The target is the C-terminal helicase domain of the non-structural replication polyprotein of Erysimum latent virus.

Target sequence: YWSYRVPKCVAKLFSLPCFNPSEGFIKTTLDFFPSANNLVNSHSVVHISEACGWNAVTISSSQGCTFSDPAFIHLDRNTALLSPSNCLVALTRSRSGVYFKGDFTFLSSLSGSSRMFSLAYSGQPIHLPDFFPEIVF

The starting binder is an 86-residue minibinder: SNREWEDVQSMISNLAIAREFFRQFLPKKKREEAEEARTGAVGGGERERRKRERDRRERVAMRLIPKFEKRIVRKLRRYLRSVARQ

The two are predicted to dock like this:
């Protein structure tokens, strides 16, 4: 199902086959869209979003969901602490595209596991064994 | 101590995101109220129920934001105390 979900631009990053006809996109934005598929890194943000009638979720809680509309990955200081599996989850939720919402300078400086986001934005290959050394691919 | 500072900074950045969601709620509330007024449907109970629900949600969010702010202040106070003991 991964090859049927993600758009071509995301599948290319992982060198995987793609049966989704959409090319998709990976972009940044400073605009805020409360009703979009907002992925955040704090349960407190989720709770306030819900109180206001919106539907933000954490990246980990989005696992298993598929979005027809673009996903908005909110960048904050927790982004640097994301696990490799959470980064992969965030990049692969939408059939149509990914926005990184927030400080673009911070995105380009990410290291460790969250470097996956920097590679995705720059269109550079993501070699899963580099992030999951215990898994035979 | 550096980890405590990183936690405080992380919470501040998340509070900013939470405030963006709340700031967008108020225009949404106003649009919904204006649309309901425009249709003229005063079939009385449903319109009042929706208004009460929107008001209730606003009150909940207004309590949650200061609660999050207070948690940040407690973390910051703990960090400053740890620095002062050096």

The site centres on a target helix spanning Ser44 to Cys52, flanked by loops carrying Phe32, Pro34, Trp54, Arg77 and Asn78. Two binder helices face it. All structures here are predictions, and the binding outcomes are computed from them, not measured. Each variant mutates the current lead, initially the starting binder, and is compared with it.

Q: Binder Asn14 touches target Ser42 and Val45, Phe21 nestles among target residues including Phe32, Val45 and Trp54, Arg57 meets target Ala51, and Arg71 hydrogen-bonds to target Ser44. What does Asn14Lys/Phe21Trp/Arg57Phe/Arg71Trp do?

A: It brings a large predicted loss, with no reliable placement of the binder. Tryptophan may overfill the pocket, but four simultaneous mutations obscure the cause.

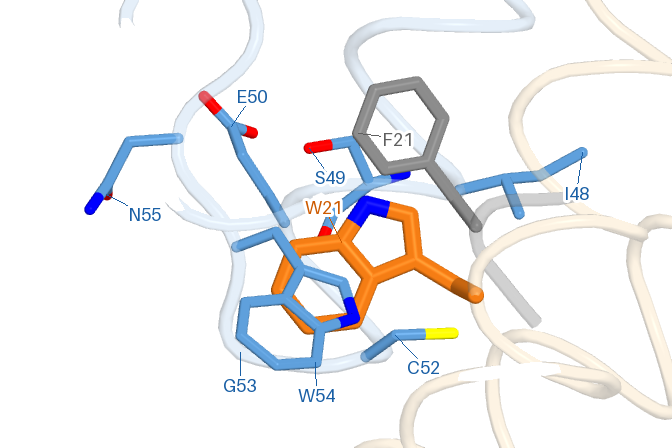
Phe21Trp is overlaid on the lead's pose near target Ile48, Ser49 and Trp54, with the old side chain gray, the new one orange and target residues blue. Only one of the repeated predictions is pictured each time, with dashes for its possible hydrogen bonds; a bond that most other predictions lack is treated as absent in the text.

Q: Phe68, on the binder's second helix, rests against target Ser44. How does Phe68Ala fare?

A: A loss is predicted. Alanine makes no lasting contact, and binder Arg71 loses its hydrogen bond to Ser44, although binder Ile17 gains target Asp76. Some bulk here probably steadies this edge.

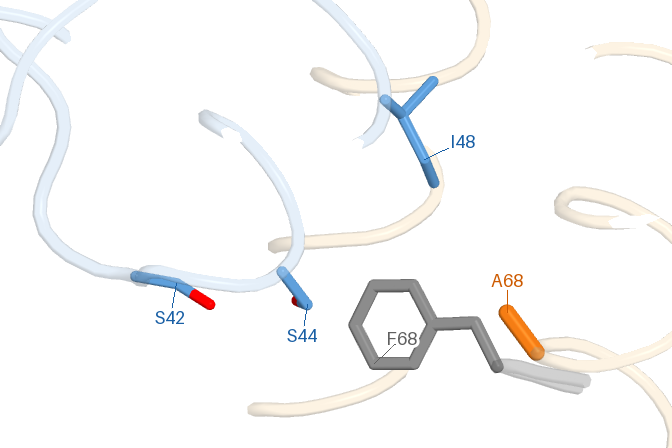
Phe68Ala is shown with target Ser42, Ser44 and Ile48.

Q: On the binder's first helix, Glu6 forms a salt bridge with target Arg77, and Phe21 fills its pocket. What follows from Glu6Asp/Phe21Tyr?

A: The predicted loss is large, and the docking becomes uncertain. Aspartate shortens the acid's reach, while tyrosine may bury a hydroxyl unfavorably; either could be responsible.

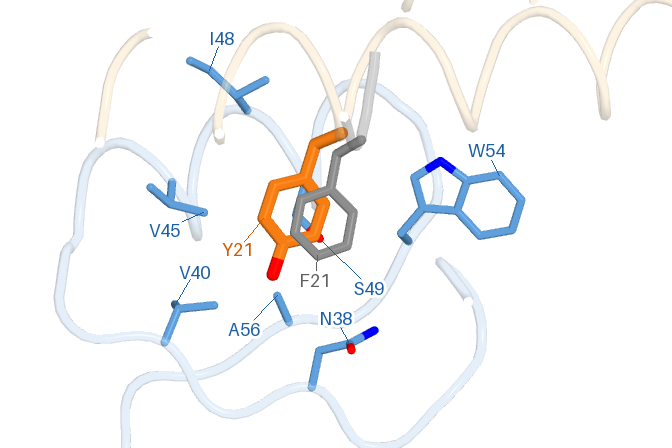
Phe21Tyr is overlaid on the lead's pose near target Asn38, Val45 and Trp54.

Q: Ile65, on the binder's second helix, leans on target Ile48. What about Ile65Thr?

A: This single mutation gives a large predicted loss and no dependable complex. Threonine is smaller and polar, so it probably weakens a closely fitted hydrophobic contact.

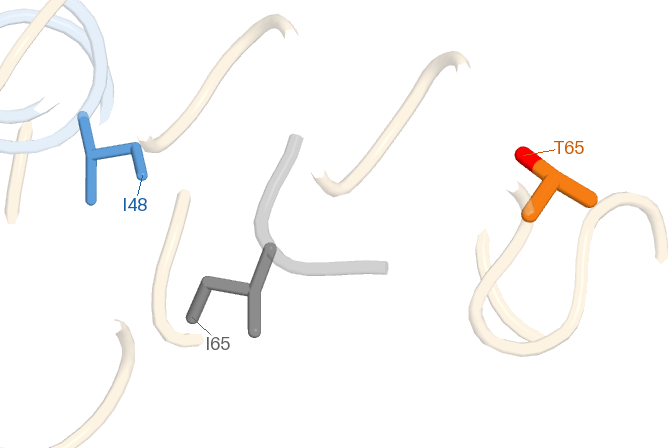
Ile65Thr is overlaid on the lead's pose beside target Ile48.

Q: Gln24, on the binder's first helix, lies against target Phe32 and Pro34. What does Gln24Ala do?

A: It yields a predicted gain and becomes the current lead. Alanine keeps both contacts and adds target Trp54. A compact, helix-friendly methyl group seems to suit these rings better than a long polar side chain.

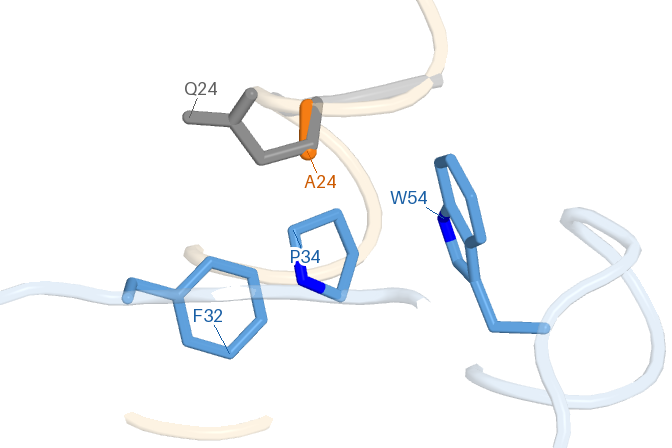
Gln24Ala is shown with target Phe32, Pro34 and Trp54.

Q: Binder Ala18 sits against target Val45 and Ile48, and Arg57 against target Ala51. How does Ala18Asn/Arg57Phe compare?

A: The result is a large predicted loss, with no trustworthy binding arrangement. Asparagine may crowd a nonpolar spot, though replacing the arginine could also matter.

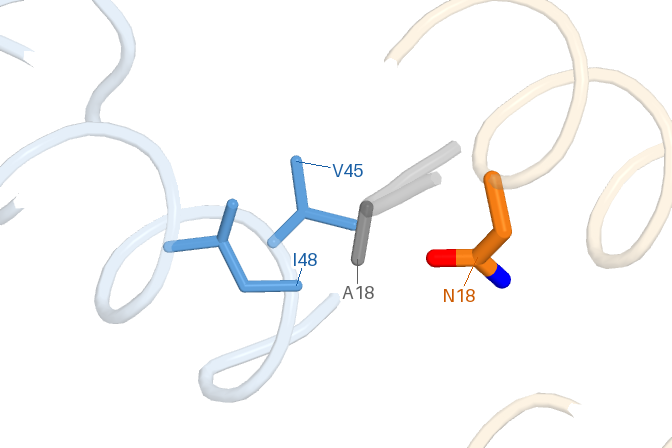
Ala18Asn is shown with target Val45 and Ile48.

Q: Binder Phe21 contacts target Phe32, Pro34, Asn38, Val45, Ser49, Trp54 and Ala56, with a backbone hydrogen bond to Trp54. What happens with Phe21His?

A: A large loss is predicted. Histidine keeps the backbone bond and hydrogen-bonds to Ser49, but loses Pro34, Asn38, Val45 and Ala56. Binder Ala24 also loses Pro34. Apparently the new bond cannot make up for a smaller, more polar ring filling the pocket poorly.

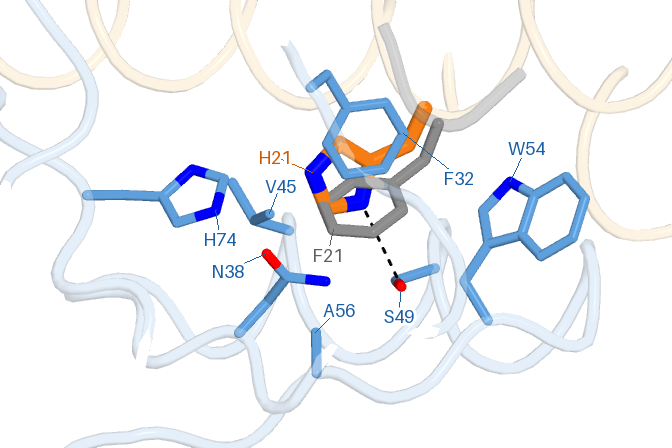
Phe21His is shown with target Phe32, Val45, Ser49 and Trp54.

Q: Binder Asn14 touches target Ser42 and Val45, Glu20 meets target Phe32 and pairs with Lys101, Phe21 occupies the pocket, and Ile65 meets target Ile48. What comes of Asn14Trp/Glu20Leu/Phe21Leu/Ile65Met?

A: The variant suffers a large predicted loss and cannot be placed with confidence. It removes both a salt-bridging acid and the pocket's ring, so no single cause stands out.

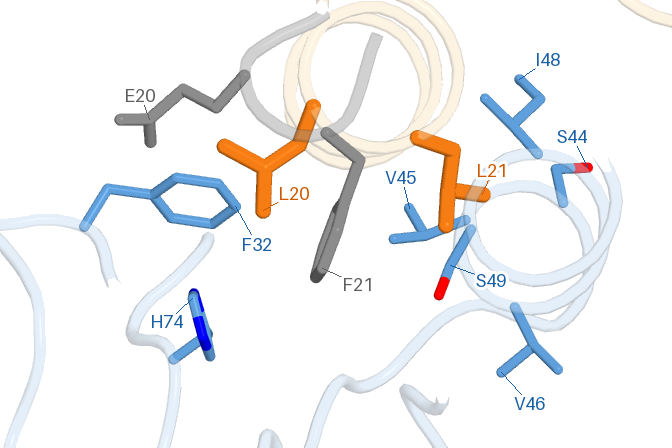
Phe21Leu and Glu20Leu are overlaid on the lead's pose near target Phe32, Val45 and His74.

Q: Lys28, on the binder's first helix, lies along target Trp54. What is the effect of Lys28Arg?

A: The prediction is essentially unchanged, so the lead stays. Arginine retains Trp54 and adds a hydrogen bond to the backbone of target Cys52. Either long, positive side chain seems able to cover the ring.

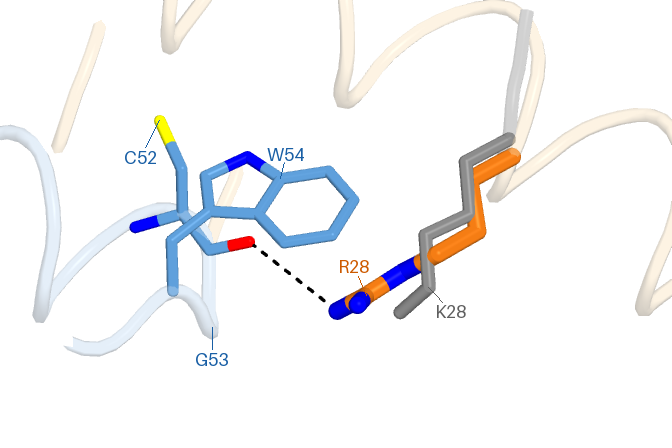
Lys28Arg is shown with target Cys52, Gly53 and Trp54.

Q: Val60, on the binder's second helix, touches target Ala51. How does Val60Lys do?

A: Neither gain nor loss is predicted, and valine is kept. Lysine still touches Ala51, while binder Arg57 picks up target Gly53. Lysine's hydrocarbon stem can probably stand in for valine.

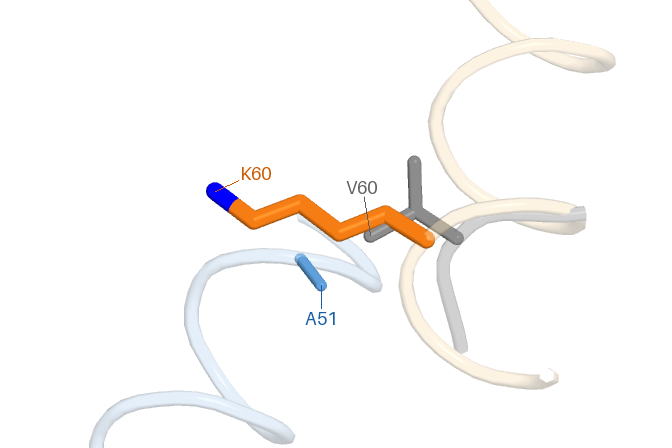
Val60Lys is shown beside target Ala51.

Q: On the binder's first helix, Ser10 hydrogen-bonds to target Asn78, while Pro27 has no consistent target contact. What does Ser10Arg/Pro27Ala do?

A: A predicted gain makes it the current lead. Arg10 spreads across target Arg77, Asn78 and Leu81, and binder Ser13 and Asn14 gain contacts with Arg77 and Asn78, respectively. Ala27 stays off the target but may steady the helix, so the credit cannot be divided.

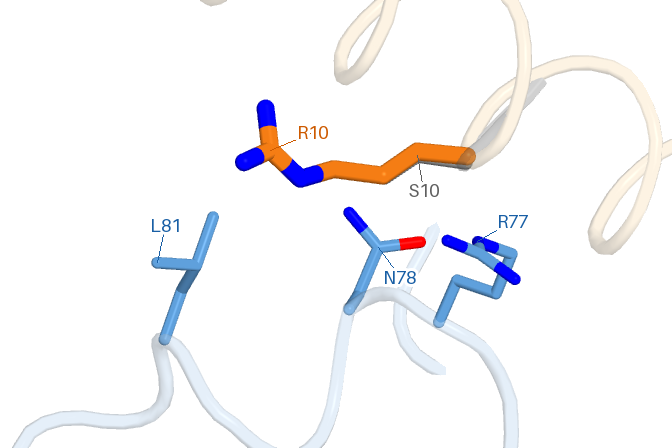
Ser10Arg is shown with target Arg77, Asn78 and Leu81.

Q: Binder Ala18 contacts target Val45 and Ile48. What about Ala18Gly?

A: Predicted binding holds level, and the lead is unchanged. Glycine only grazes those residues, suggesting that the methyl group contributes little.

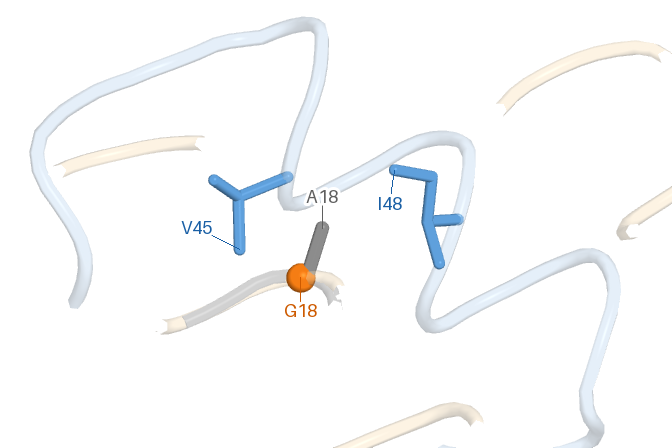
Ala18Gly is shown with target Val45 and Ile48.

Q: Binder Ser13 hydrogen-bonds to target Arg77's backbone, Phe25 touches target Cys52 and Trp54, Lys28 also touches Trp54, and Ile65 meets target Ile48. How does Ser13Asp/Phe25Ile/Lys28Phe/Ile65Leu fare?

A: It shows a large predicted loss, without a credible docked structure. Aspartate might be repelled by target Asp76, but three reshaped packing contacts are also suspects.

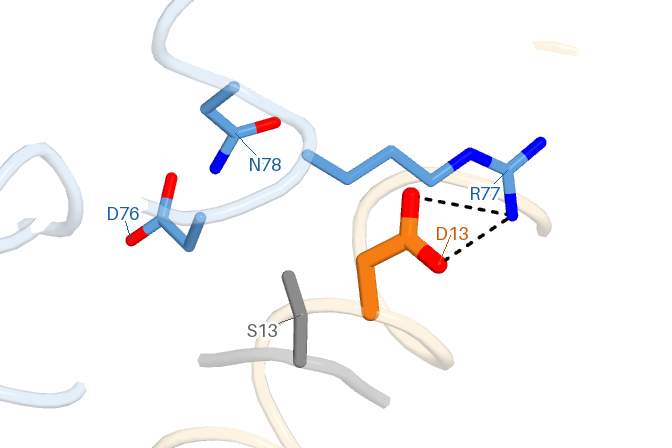
Ser13Asp is shown with target Asp76, Arg77 and Asn78.

Q: Binder Arg10 covers target Arg77, Asn78 and Leu81, and Ala24 touches target Phe32, Pro34 and Trp54. What follows from Arg10Gln/Ala24Gly?

A: A large predicted loss follows. Gln10 no longer reaches Leu81, and Gly24 merely brushes Trp54. Both give up packing, and either or both may explain the drop.

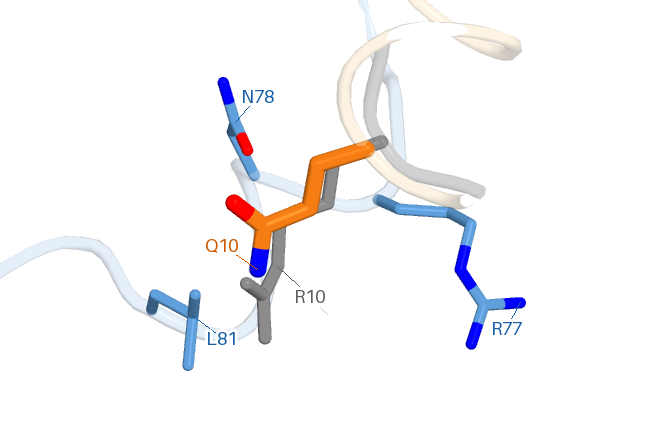
Arg10Gln is shown with target Arg77, Asn78 and Leu81.

Q: Binder Ile17 rests on target Val45 and Asp76, while Arg57 touches target Gly53 and hydrogen-bonds to the backbone of Glu50 and Ala51. What does Ile17Pro/Arg57Ile do?

A: The complex becomes uncertain, with a large predicted loss. Proline probably distorts the first helix, and isoleucine's side chain cannot make arginine's hydrogen bonds; their effects are not separated.

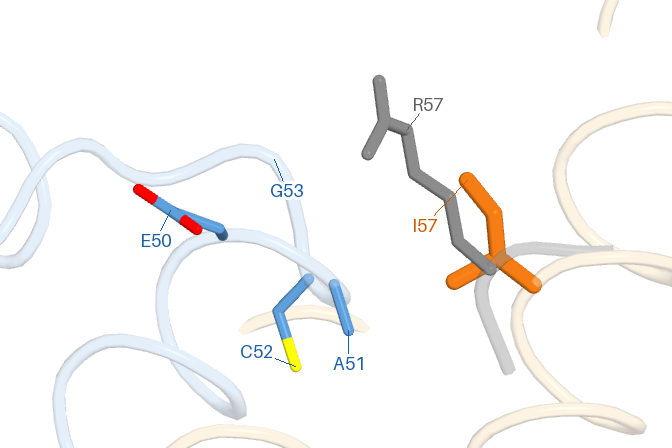
Arg57Ile is overlaid on the lead's pose near target Glu50, Ala51 and Gly53.

Q: Binder Asn14 touches target Ser42 and hydrogen-bonds to Asp76 and Asn78. How does Asn14Glu compare?

A: The two come out about even in prediction, so asparagine stays. Glutamate bonds to Ser42 and Asn78 and touches target Val45, while binder Val60 loses target Ala51. One set of contacts seems to replace another.

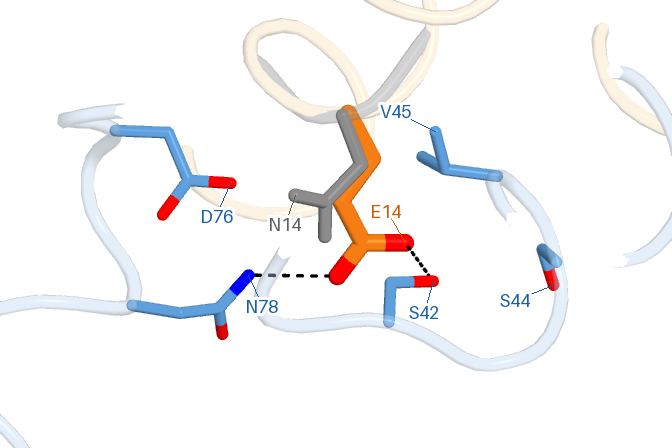
Asn14Glu is shown with target Ser42, Val45, Asp76 and Asn78.

Q: Binder Ala18 touches target Val45 and Ile48, and Phe68 touches target Ser44; loop residue Ala41 and second-helix Pro66 have no regular target contacts. What comes of Ala18Gly/Ala41Lys/Pro66Met/Phe68Leu?

A: With a predicted gain, it becomes the current lead. Gly18 and Leu68 only skim the target, and Lys41 and Met66 stay clear. Binder Asn14 swaps its bond to target Asp76 for one to Ser42. These contacts do not explain the gain. Ala18Gly alone is neutral; perhaps removing proline steadies the second helix while leucine preserves enough bulk.

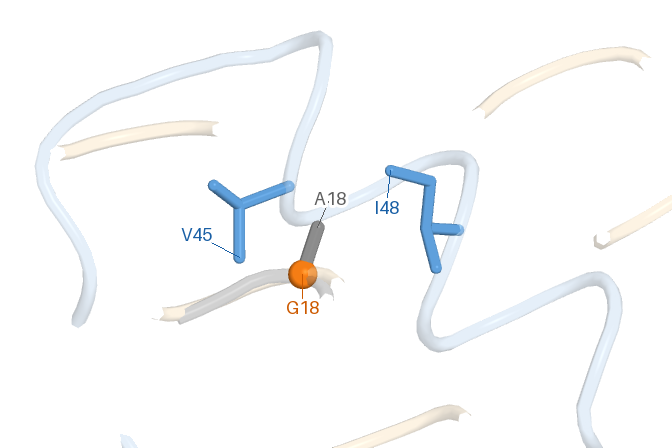
Ala18Gly is shown with target Val45 and Ile48.

Q: Binder Glu20 meets target Phe32 and Lys101, Phe25 touches target Cys52, Arg57 bonds to the target backbone at Glu50 and Ala51, and Leu68 grazes target Ser44. What does Glu20Tyr/Phe25Trp/Arg57Phe/Leu68Asn do?

A: The outcome is a large predicted loss, with no reliable binding position. Lost polar bonds and crowding by larger rings are both plausible causes.

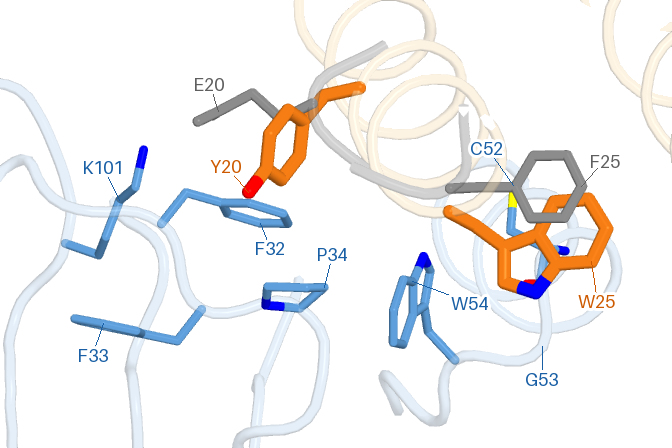
Glu20Tyr and Phe25Trp are overlaid on the lead's pose near target Phe32, Cys52, Trp54 and Lys101.

The best design overall carries Ser10Arg/Ala18Gly/Gln24Ala/Pro27Ala/Ala41Lys/Pro66Met/Phe68Leu, with a confidently modelled interface and a large predicted gain over the start.

Final sequence: SNREWEDVQRMISNLAIGREFFRAFLAKKKREEAEEARTGKVGGGERERRKRERDRRERVAMRLIMKLEKRIVRKLRRYLRSVARQ

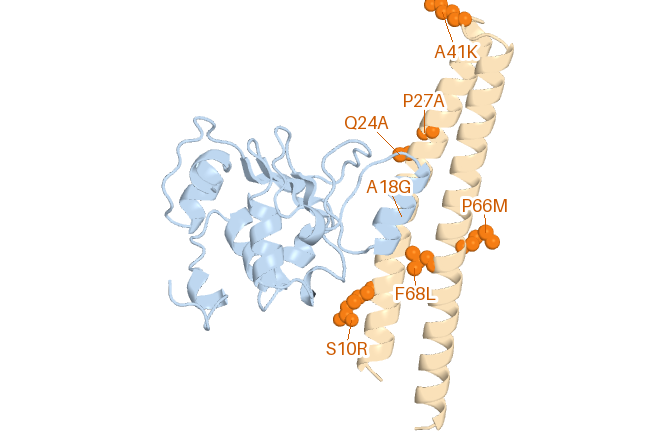
The final complex shows the target in pale blue, the binder in pale orange and side chains that differ from the start as orange spheres.

The predictions favor a hydrophobic centre: phenylalanine at binder position 21, in the pocket lined by target Phe32, Val45 and Trp54; alanine at 24, against the neighbouring rings; and isoleucine at 65, on target Ile48. Binder Ile17, Phe22, Phe25 and Leu64 extend this packing, though none is tested alone.

Around that centre, the best model has binder Arg10 reaching target Leu81, Glu20 pairing with target Lys101, and Arg57 bonding to the target backbone. There is some freedom at binder position 14 (asparagine or glutamate), 18 (alanine or glycine), 28 (lysine or arginine) and 60 (valine or lysine).

The predictions most clearly disfavor histidine at binder position 21, threonine at 65 and alanine at 68. More tentatively, since the evidence comes from combined mutations, they argue against other replacements of Phe21 or Ile65, against removing Glu20 or Arg57, and against proline within the binding helices.